# Designing a minibinder against an Atopobium nuclease domain protein

The target was the Phage-Barnase-EndoU-ColicinE5/D-RelE like nuclease 3 domain-containing protein from Atopobium.

Target sequence: MSYSIDASGYLDLSKCYKGLGCDLFLASSLSKEFYFSELQNLIAWDGTHIINLQYESTWWHLVSRHEMGREKMNPLTHLDLERVKRLPLLKQVLLGNVAADVYKQTNKKGKIDVVQLVIDPKNENYLVLLGLVGNEYIIRSAYPSDSNYVNKVKKRSVFTSKIRP

Starting binder sequence: NRIKRITKRLLKKATKLYVSGKMTASELVDYAYAVLKYYGIDYDEGLDLFFDVYNAVQSGKDDELDDD

Here is the predicted structure of the unmutated complex.
Amino acid sequence: MSYSIDASGYLDLSKCYKGLGCDLFLASSLSKEFYFSELQNLIAWDGTHIINLQYESTWWHLVSRHEMGREKMNPLTHLDLERVKRLPLLKQVLLGNVAADVYKQTNKKGKIDVVQLVIDPKNENYLVLLGLVGNEYIIRSAYPSDSNYVNKVKKRSVFTSKIRP
Amino acid sequence: NRIKRITKRLLKKATKLYVSGKMTASELVDYAYAVLKYYGIDYDEGLDLFFDVYNAVQSGKDDELDDD
């Protein structure tokens, strides 16, 4: 079964819901097909290449929730459907097609750049976290968040630019 | 843990090759992913470890990594 995009711009998971809940195997498979078809070889909004998109472990990390410690033997129990359905949004954010504010977060040592992309389009607080290796990005995570956490991120970060699609 | 110590040493060597211009950023990340996969290191722990080593080498504090 191939993936499709719903009217809200999310990955359509409606066919995963038959009977007693969500078919996590099917949801996982649709997300994997979308990721490896659509989220490859991306050049970010600022012209920077994202160099870790090709790895299966990157896909899995982007669609799962880390609870504590090591990933369990049954990876499907860690699948996060809110992250899965937003993979099309993630693509649009990375490409600069969604209005967003960009912040830079520097660690205590002052030499490590963590590029944080905070998206707040009309109360949907969506965070995309990028790391900097040389002049290239690696994507670290992407998830919806609440306004309290977004405000904490803004307080610890320096605003650098605004994306206007 | 012995695996974590070996991983730090491998990532440190690769990051030094990157800093000296003998390796591209893409090659460094490819190597890091391969090392983390080979030793079965949890993804979150592995990326944190990679950036700890990367940042230590970039700041000239990589000697502190060997104390673990």

Every structure and binding outcome here was predicted by computation, and none was measured in the laboratory.

## Polar contacts and their neighbors

The first design mutated the binder's Y to H at position 18 and was predicted to bind far worse than the starting design, the initial incumbent. From helix 1, Y18 had hydrogen-bonded to the backbone of target G134. The mutant could not be placed reliably on the target. Histidine can form hydrogen bonds too, but it may have been too short to reach.

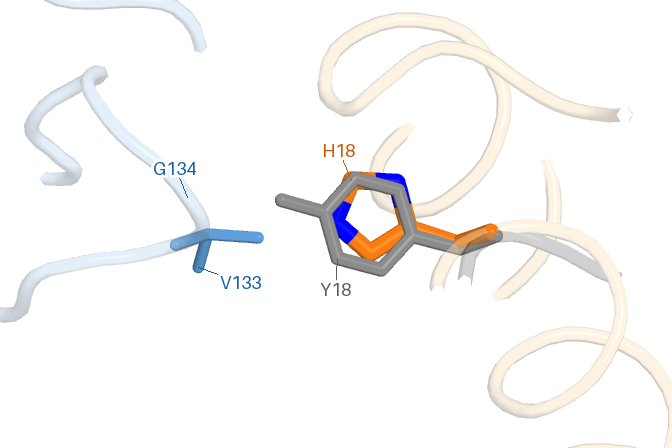
Y to H at position 18, overlaid on the incumbent's pose near target V133 and G134, with the old side chain gray, the new one orange and target residues blue. The close-ups each come from a single predicted structure, whose polar contacts are dashed; a bond that most other predictions lack is treated as absent in the text.

Changing D to W at position 48, in helix 3, was computed to be highly unfavorable. Binder D48 had formed a salt bridge with target R140. Tryptophan removed the negative charge and added a bulky ring, either of which could explain why no dependable complex emerged.

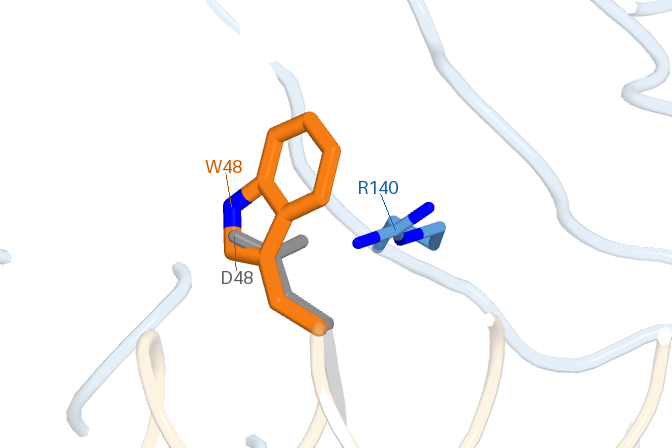
D to W at position 48, overlaid on the incumbent's pose beside target R140.

The next design combined Y to D at position 33, L to I at position 47 and Q to M at position 58, and scored far below the incumbent. Binder Y33, in helix 2, had lain against target N52 and Y55 and hydrogen-bonded to N52 and T58. Binder L47 had grazed target I138 and R140, while binder Q58 had no lasting partner. Losing the ring was a plausible cause, but the uncertain pose and simultaneous mutations left that unproven.

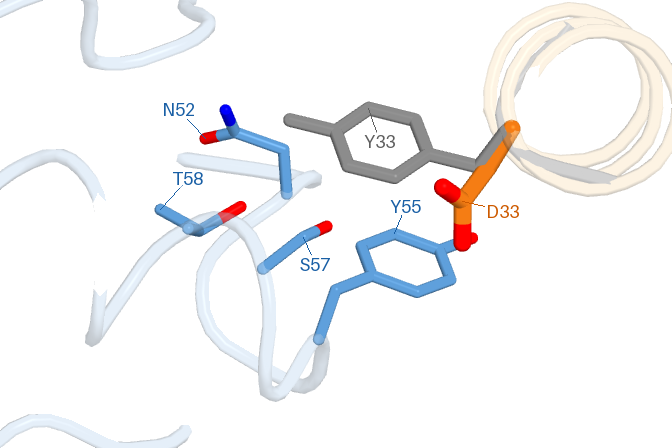
Y to D at position 33, overlaid on the incumbent's pose among target N52, Y55, S57 and T58.

With E to R at position 45, predicted binding was essentially unchanged, and the incumbent stayed. The helix 3 glutamate had brushed target R70, and the arginine brushed target M68 and E71 instead. Elsewhere, binder D30 lost its hydrogen bond to target Q54. Tolerance of a charge reversal suggested that position 45 contributed little.

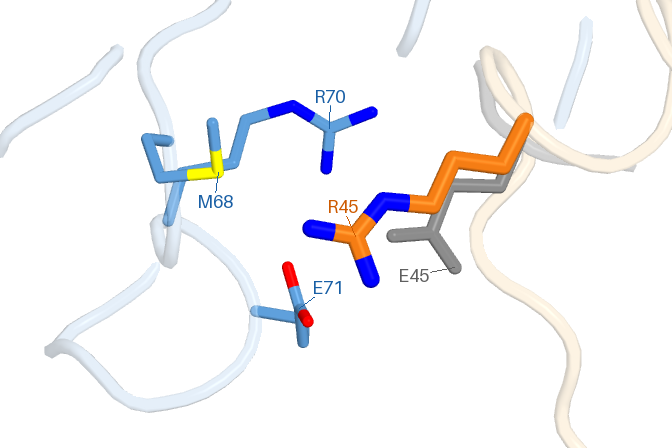
E to R at position 45, near target M68, R70 and E71.

A design with L to D at position 47 was predicted to bind much more weakly. Binder L47 had made only light contact with target I138 and R140, yet without it the binding mode became uncertain. Although aspartate might have paired with the arginine, burying a charge near the isoleucine or against the binder's own core probably cost more.

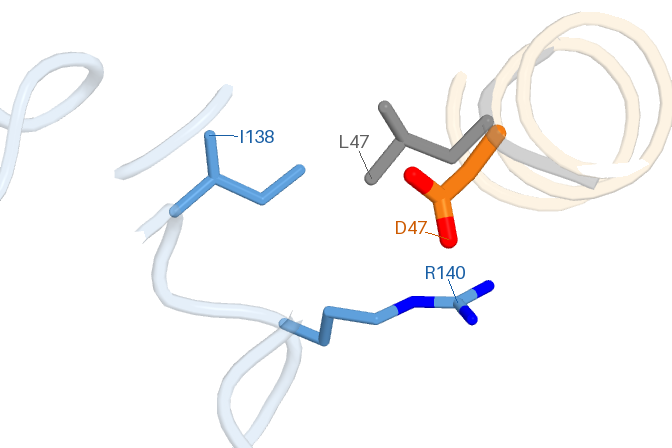
L to D at position 47, overlaid on the incumbent's pose next to target I138 and R140.

## The aromatic and hydrophobic face

Together, Y to L at position 33, E to Q at position 45 and Y to I at position 54 scored far below the incumbent. Binder Y54, in helix 3, had rested on target V133 and hydrogen-bonded to the G134 backbone. Isoleucine has no hydroxyl for such a bond, and leucine at 33 offered no flat ring to target N52 and Y55. The predicted pose was unreliable. Both tyrosine losses were likelier causes than the mild change at 45, though neither was isolated.

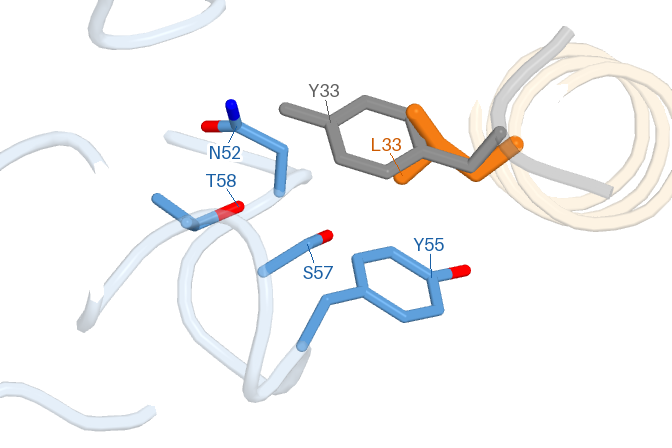
Y to L at position 33, with target N52, Y55, S57 and T58.

The combination of Y to F at position 18, E to A at position 45 and F to E at position 50 was computed to be strongly unfavorable. Phenylalanine at 18 lacked the hydroxyl to bond with target G134, and glutamate at 50 put a charge where the binder's ring had covered target V133. Either might have accounted for the lack of a convincing complex.

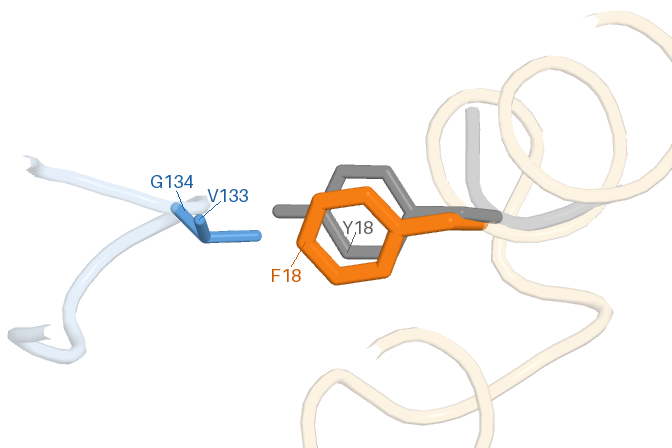
Y to F at position 18, overlaid on the incumbent's pose by target V133 and G134.

Another design carried Y to W at position 18, Y to H at position 43 and D to T at position 44. It was predicted to bind far worse. Early in helix 3, binder Y43 had nestled against target S57, T58 and H61, while binder D44 had hydrogen-bonded to target H61 and H66. The smaller ring and uncharged threonine may have fitted this patch poorly, but position 18 changed too, and no trustworthy pose separated the effects.

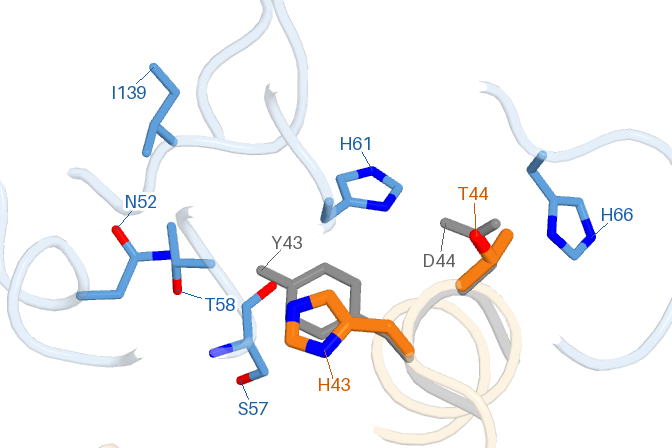
Y to H at position 43 and D to T at position 44, overlaid on the incumbent's pose near target S57, T58, H61 and H66.

Mutating S to A at position 26, V to A at position 29 and L to V at position 47 gave much weaker predicted binding. Binder V29, in helix 2, had sat against the hydrophobic target residues I51, V133 and I138, with binder S26 just reaching target I51. All three side chains shrank, possibly leaving gaps, and the design found no well-defined position on the target.

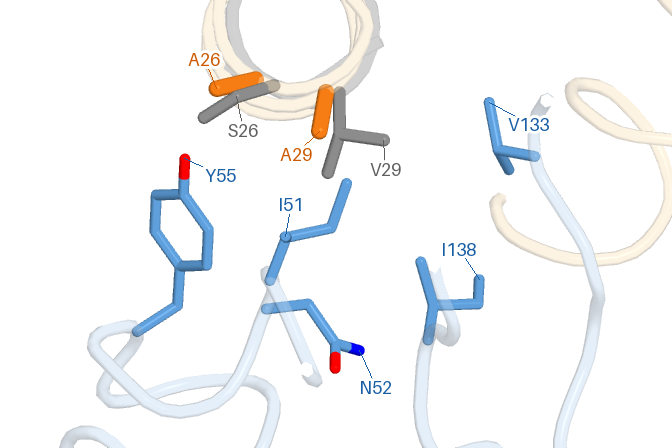
V to A at position 29 and S to A at position 26, overlaid on the incumbent's pose near target I51, V133 and I138.

On its own, F to Y at position 51 scored far below the incumbent. Binder F51, in helix 3, had lain across target G131, V133, I138 and R140. Tyrosine adds only a hydroxyl, which this version of the binder apparently did not accommodate. With the resulting pose in doubt, the contacts could not show why.

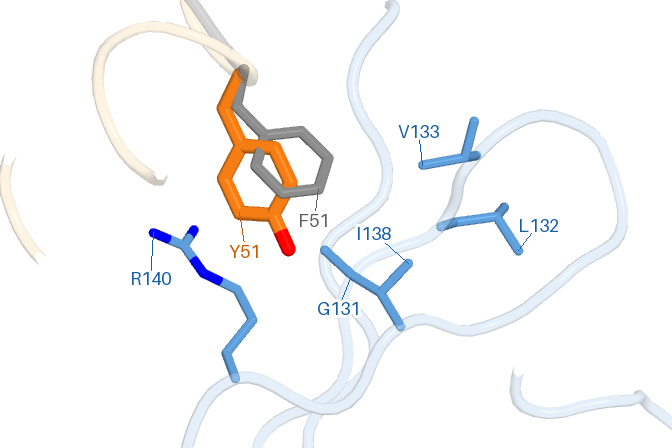
F to Y at position 51, overlaid on the incumbent's pose over target G131, L132, V133, I138 and R140.

## The connecting loop and the interface margins

Replacing G with E at position 40 was computed to be very unfavorable and left the complex poorly defined. Binder G40, in the loop between helices 2 and 3, had no persistent target contact, so no lost interaction explained the result. Glycine permits backbone angles that strain other residues, and the turn may have needed them.

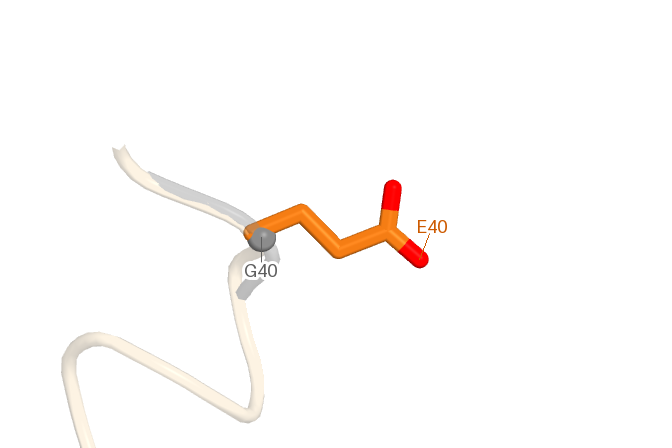
G to E at position 40, overlaid on the incumbent's pose, with no target residue close enough to draw.

A design with L to M at position 28, Y to S at position 54 and N to I at position 55 was predicted to bind far more weakly. Binder L28 had only skimmed target V133, and binder N55 had no regular partner. Serine was probably too small to replace tyrosine against target V133 and G134, but the combined mutations and doubtful pose prevented a firm attribution.

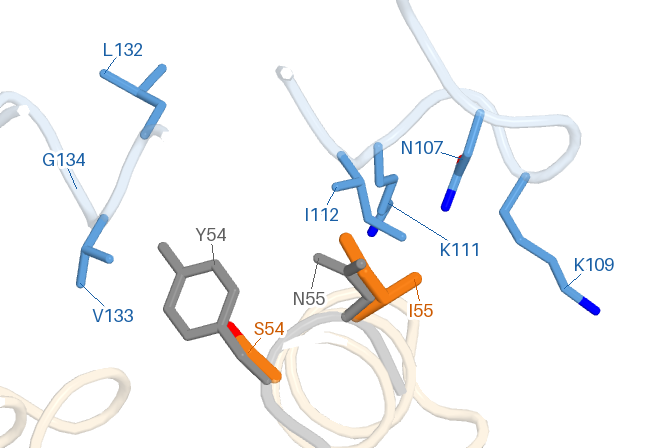
N to I at position 55 and Y to S at position 54, overlaid on the incumbent's pose near target K109, K111, V133 and G134.

The mutation of I to L at position 41 was predicted to bind better, and this design became the incumbent. Neither residue made sustained contact with the target, so the interface offered no direct explanation. Leucine, which branches farther from the backbone, may have suited the binder's loop better.

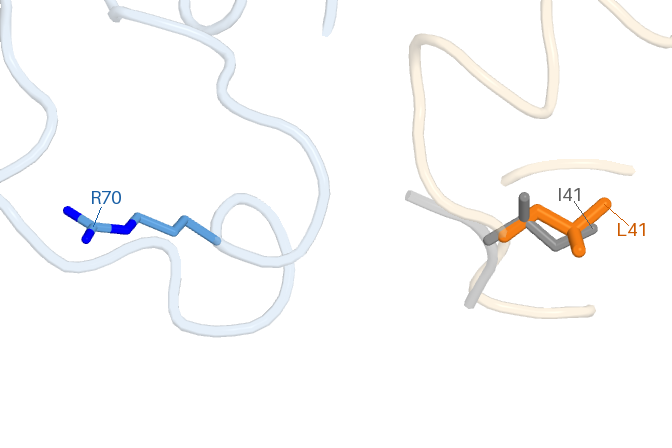
I to L at position 41, with target R70 nearby.

Added to that design, S to R at position 26 scored above the incumbent and was carried forward. Where serine had scarcely reached target I51, arginine lay against it, probably using the hydrocarbon stretch of its long side chain as a nonpolar surface. Binder F51 also gained contact with target K111.

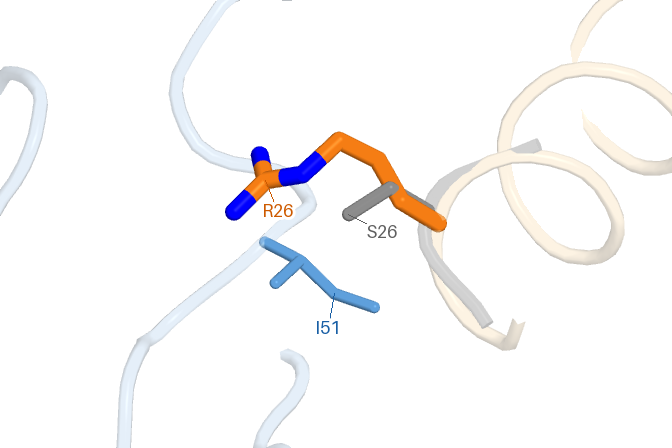
S to R at position 26, beside target I51.

Next, S to A at position 20 scored about level with the incumbent and was not kept. Neither side chain at this helix 1 position engaged the target consistently, which fitted the neutral result.

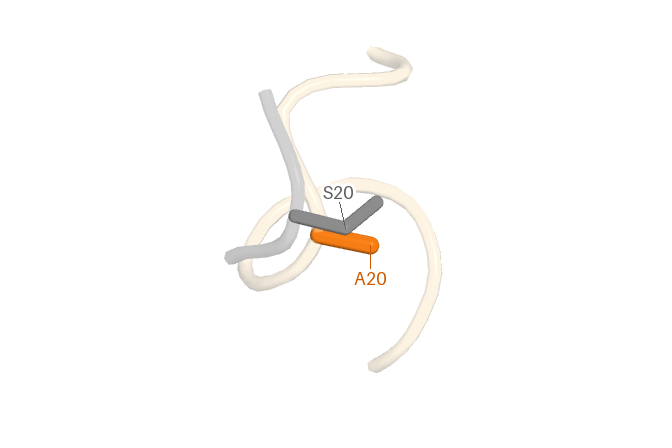
S to A at position 20, with no target residue close enough to draw.

## Helices 2 and 3 against the target's loops and strands

A design combining D to A at position 30, Y to F at position 33 and D to E at position 52 was predicted to bind more tightly and became the incumbent. Binder D30 had hydrogen-bonded to target Q54 and Y55, whereas alanine merely brushed Y55. Binder F33 gave up the hydrogen bonds to target N52 and T58 but kept its ring against N52 and Y55. Position 52 stayed out of contact, and binder Y43 gained contact with target R140.

Polar groups must shed water to pair up, so the lost bonds may have been worth little. No single mutation could be credited with the gain.

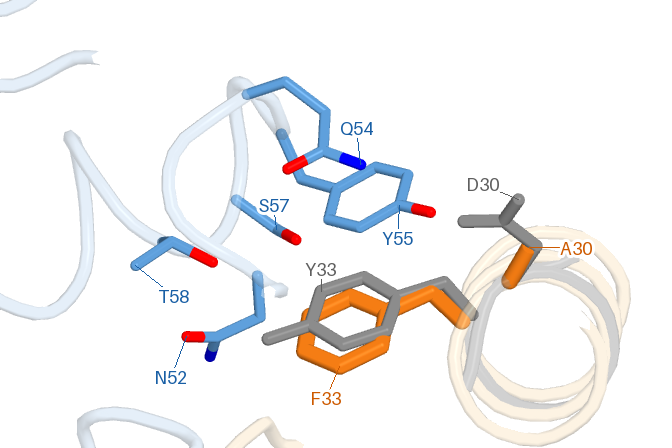
Y to F at position 33 and D to A at position 30, among target N52, Q54, Y55, S57 and T58.

On this background, F to Y at position 51 left predicted binding about the same, and the incumbent was retained. Tyrosine kept the contacts with target G131, V133 and I138, traded K111 for L132 and R140, and hydrogen-bonded to the L132 backbone. Meanwhile, binder D44 lost a salt bridge to target R140, perhaps offsetting the gains. The same mutation had scored far below the starting design, so its effect evidently depended on the rest of the binder.

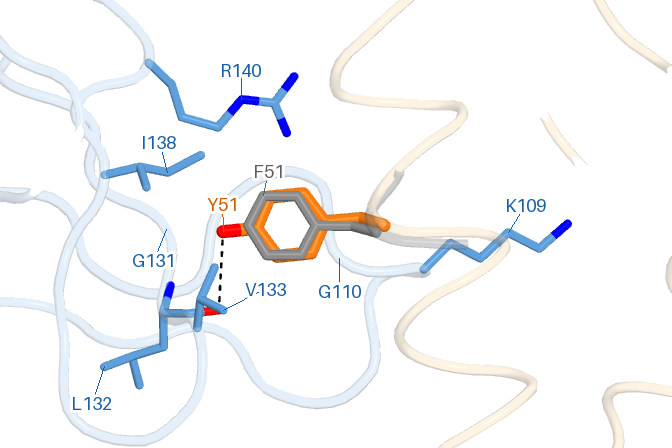
F to Y at position 51, with target K109, G131, L132, V133, I138 and R140.

## What this target wants from a binder

The best design carried R26, A30, F33, L41 and E52. It was predicted to bind far better than the starting design, with a confidently modelled interface.

Final binder sequence: NRIKRITKRLLKKATKLYVSGKMTARELVAYAFAVLKYYGLDYDEGLDLFFEVYNAVQSGKDDELDDD

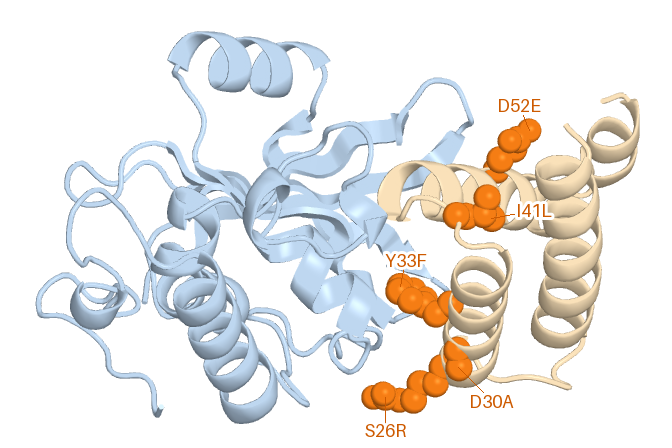
The final complex, with the target pale blue, the binder pale orange and side chains that differ from the start as orange spheres.

The predictions favored nonpolar cover for target I51, V133 and I138, supplied by binder A25, V29, L47, F50, F51 and Y54 and extended by the long side chain of R26. Binder Y54 also bonded to the target's G134 backbone. At position 33, a ring against target N52 and Y55 appeared useful, while its hydroxyl was dispensable, at least alongside A30 and E52.

Acidic side chains suited the target's basic patch: binder D44 paired with R140 and bonded to H61, and binder D48 paired with K111 and R140. Binder Y43 lay against target S57, T58, H61 and R140, with hydrogen bonds to N52 and the I139 backbone. In the binder's loop, the predictions favored G40 and L41.

On the starting background, they argued against aspartate at 47, tryptophan at 48, glutamate at 40, tyrosine at 51 and histidine at 18, although Y18 was not among the final design's main contacts. Positions 20 and 45 each tolerated a substitution without predicted benefit.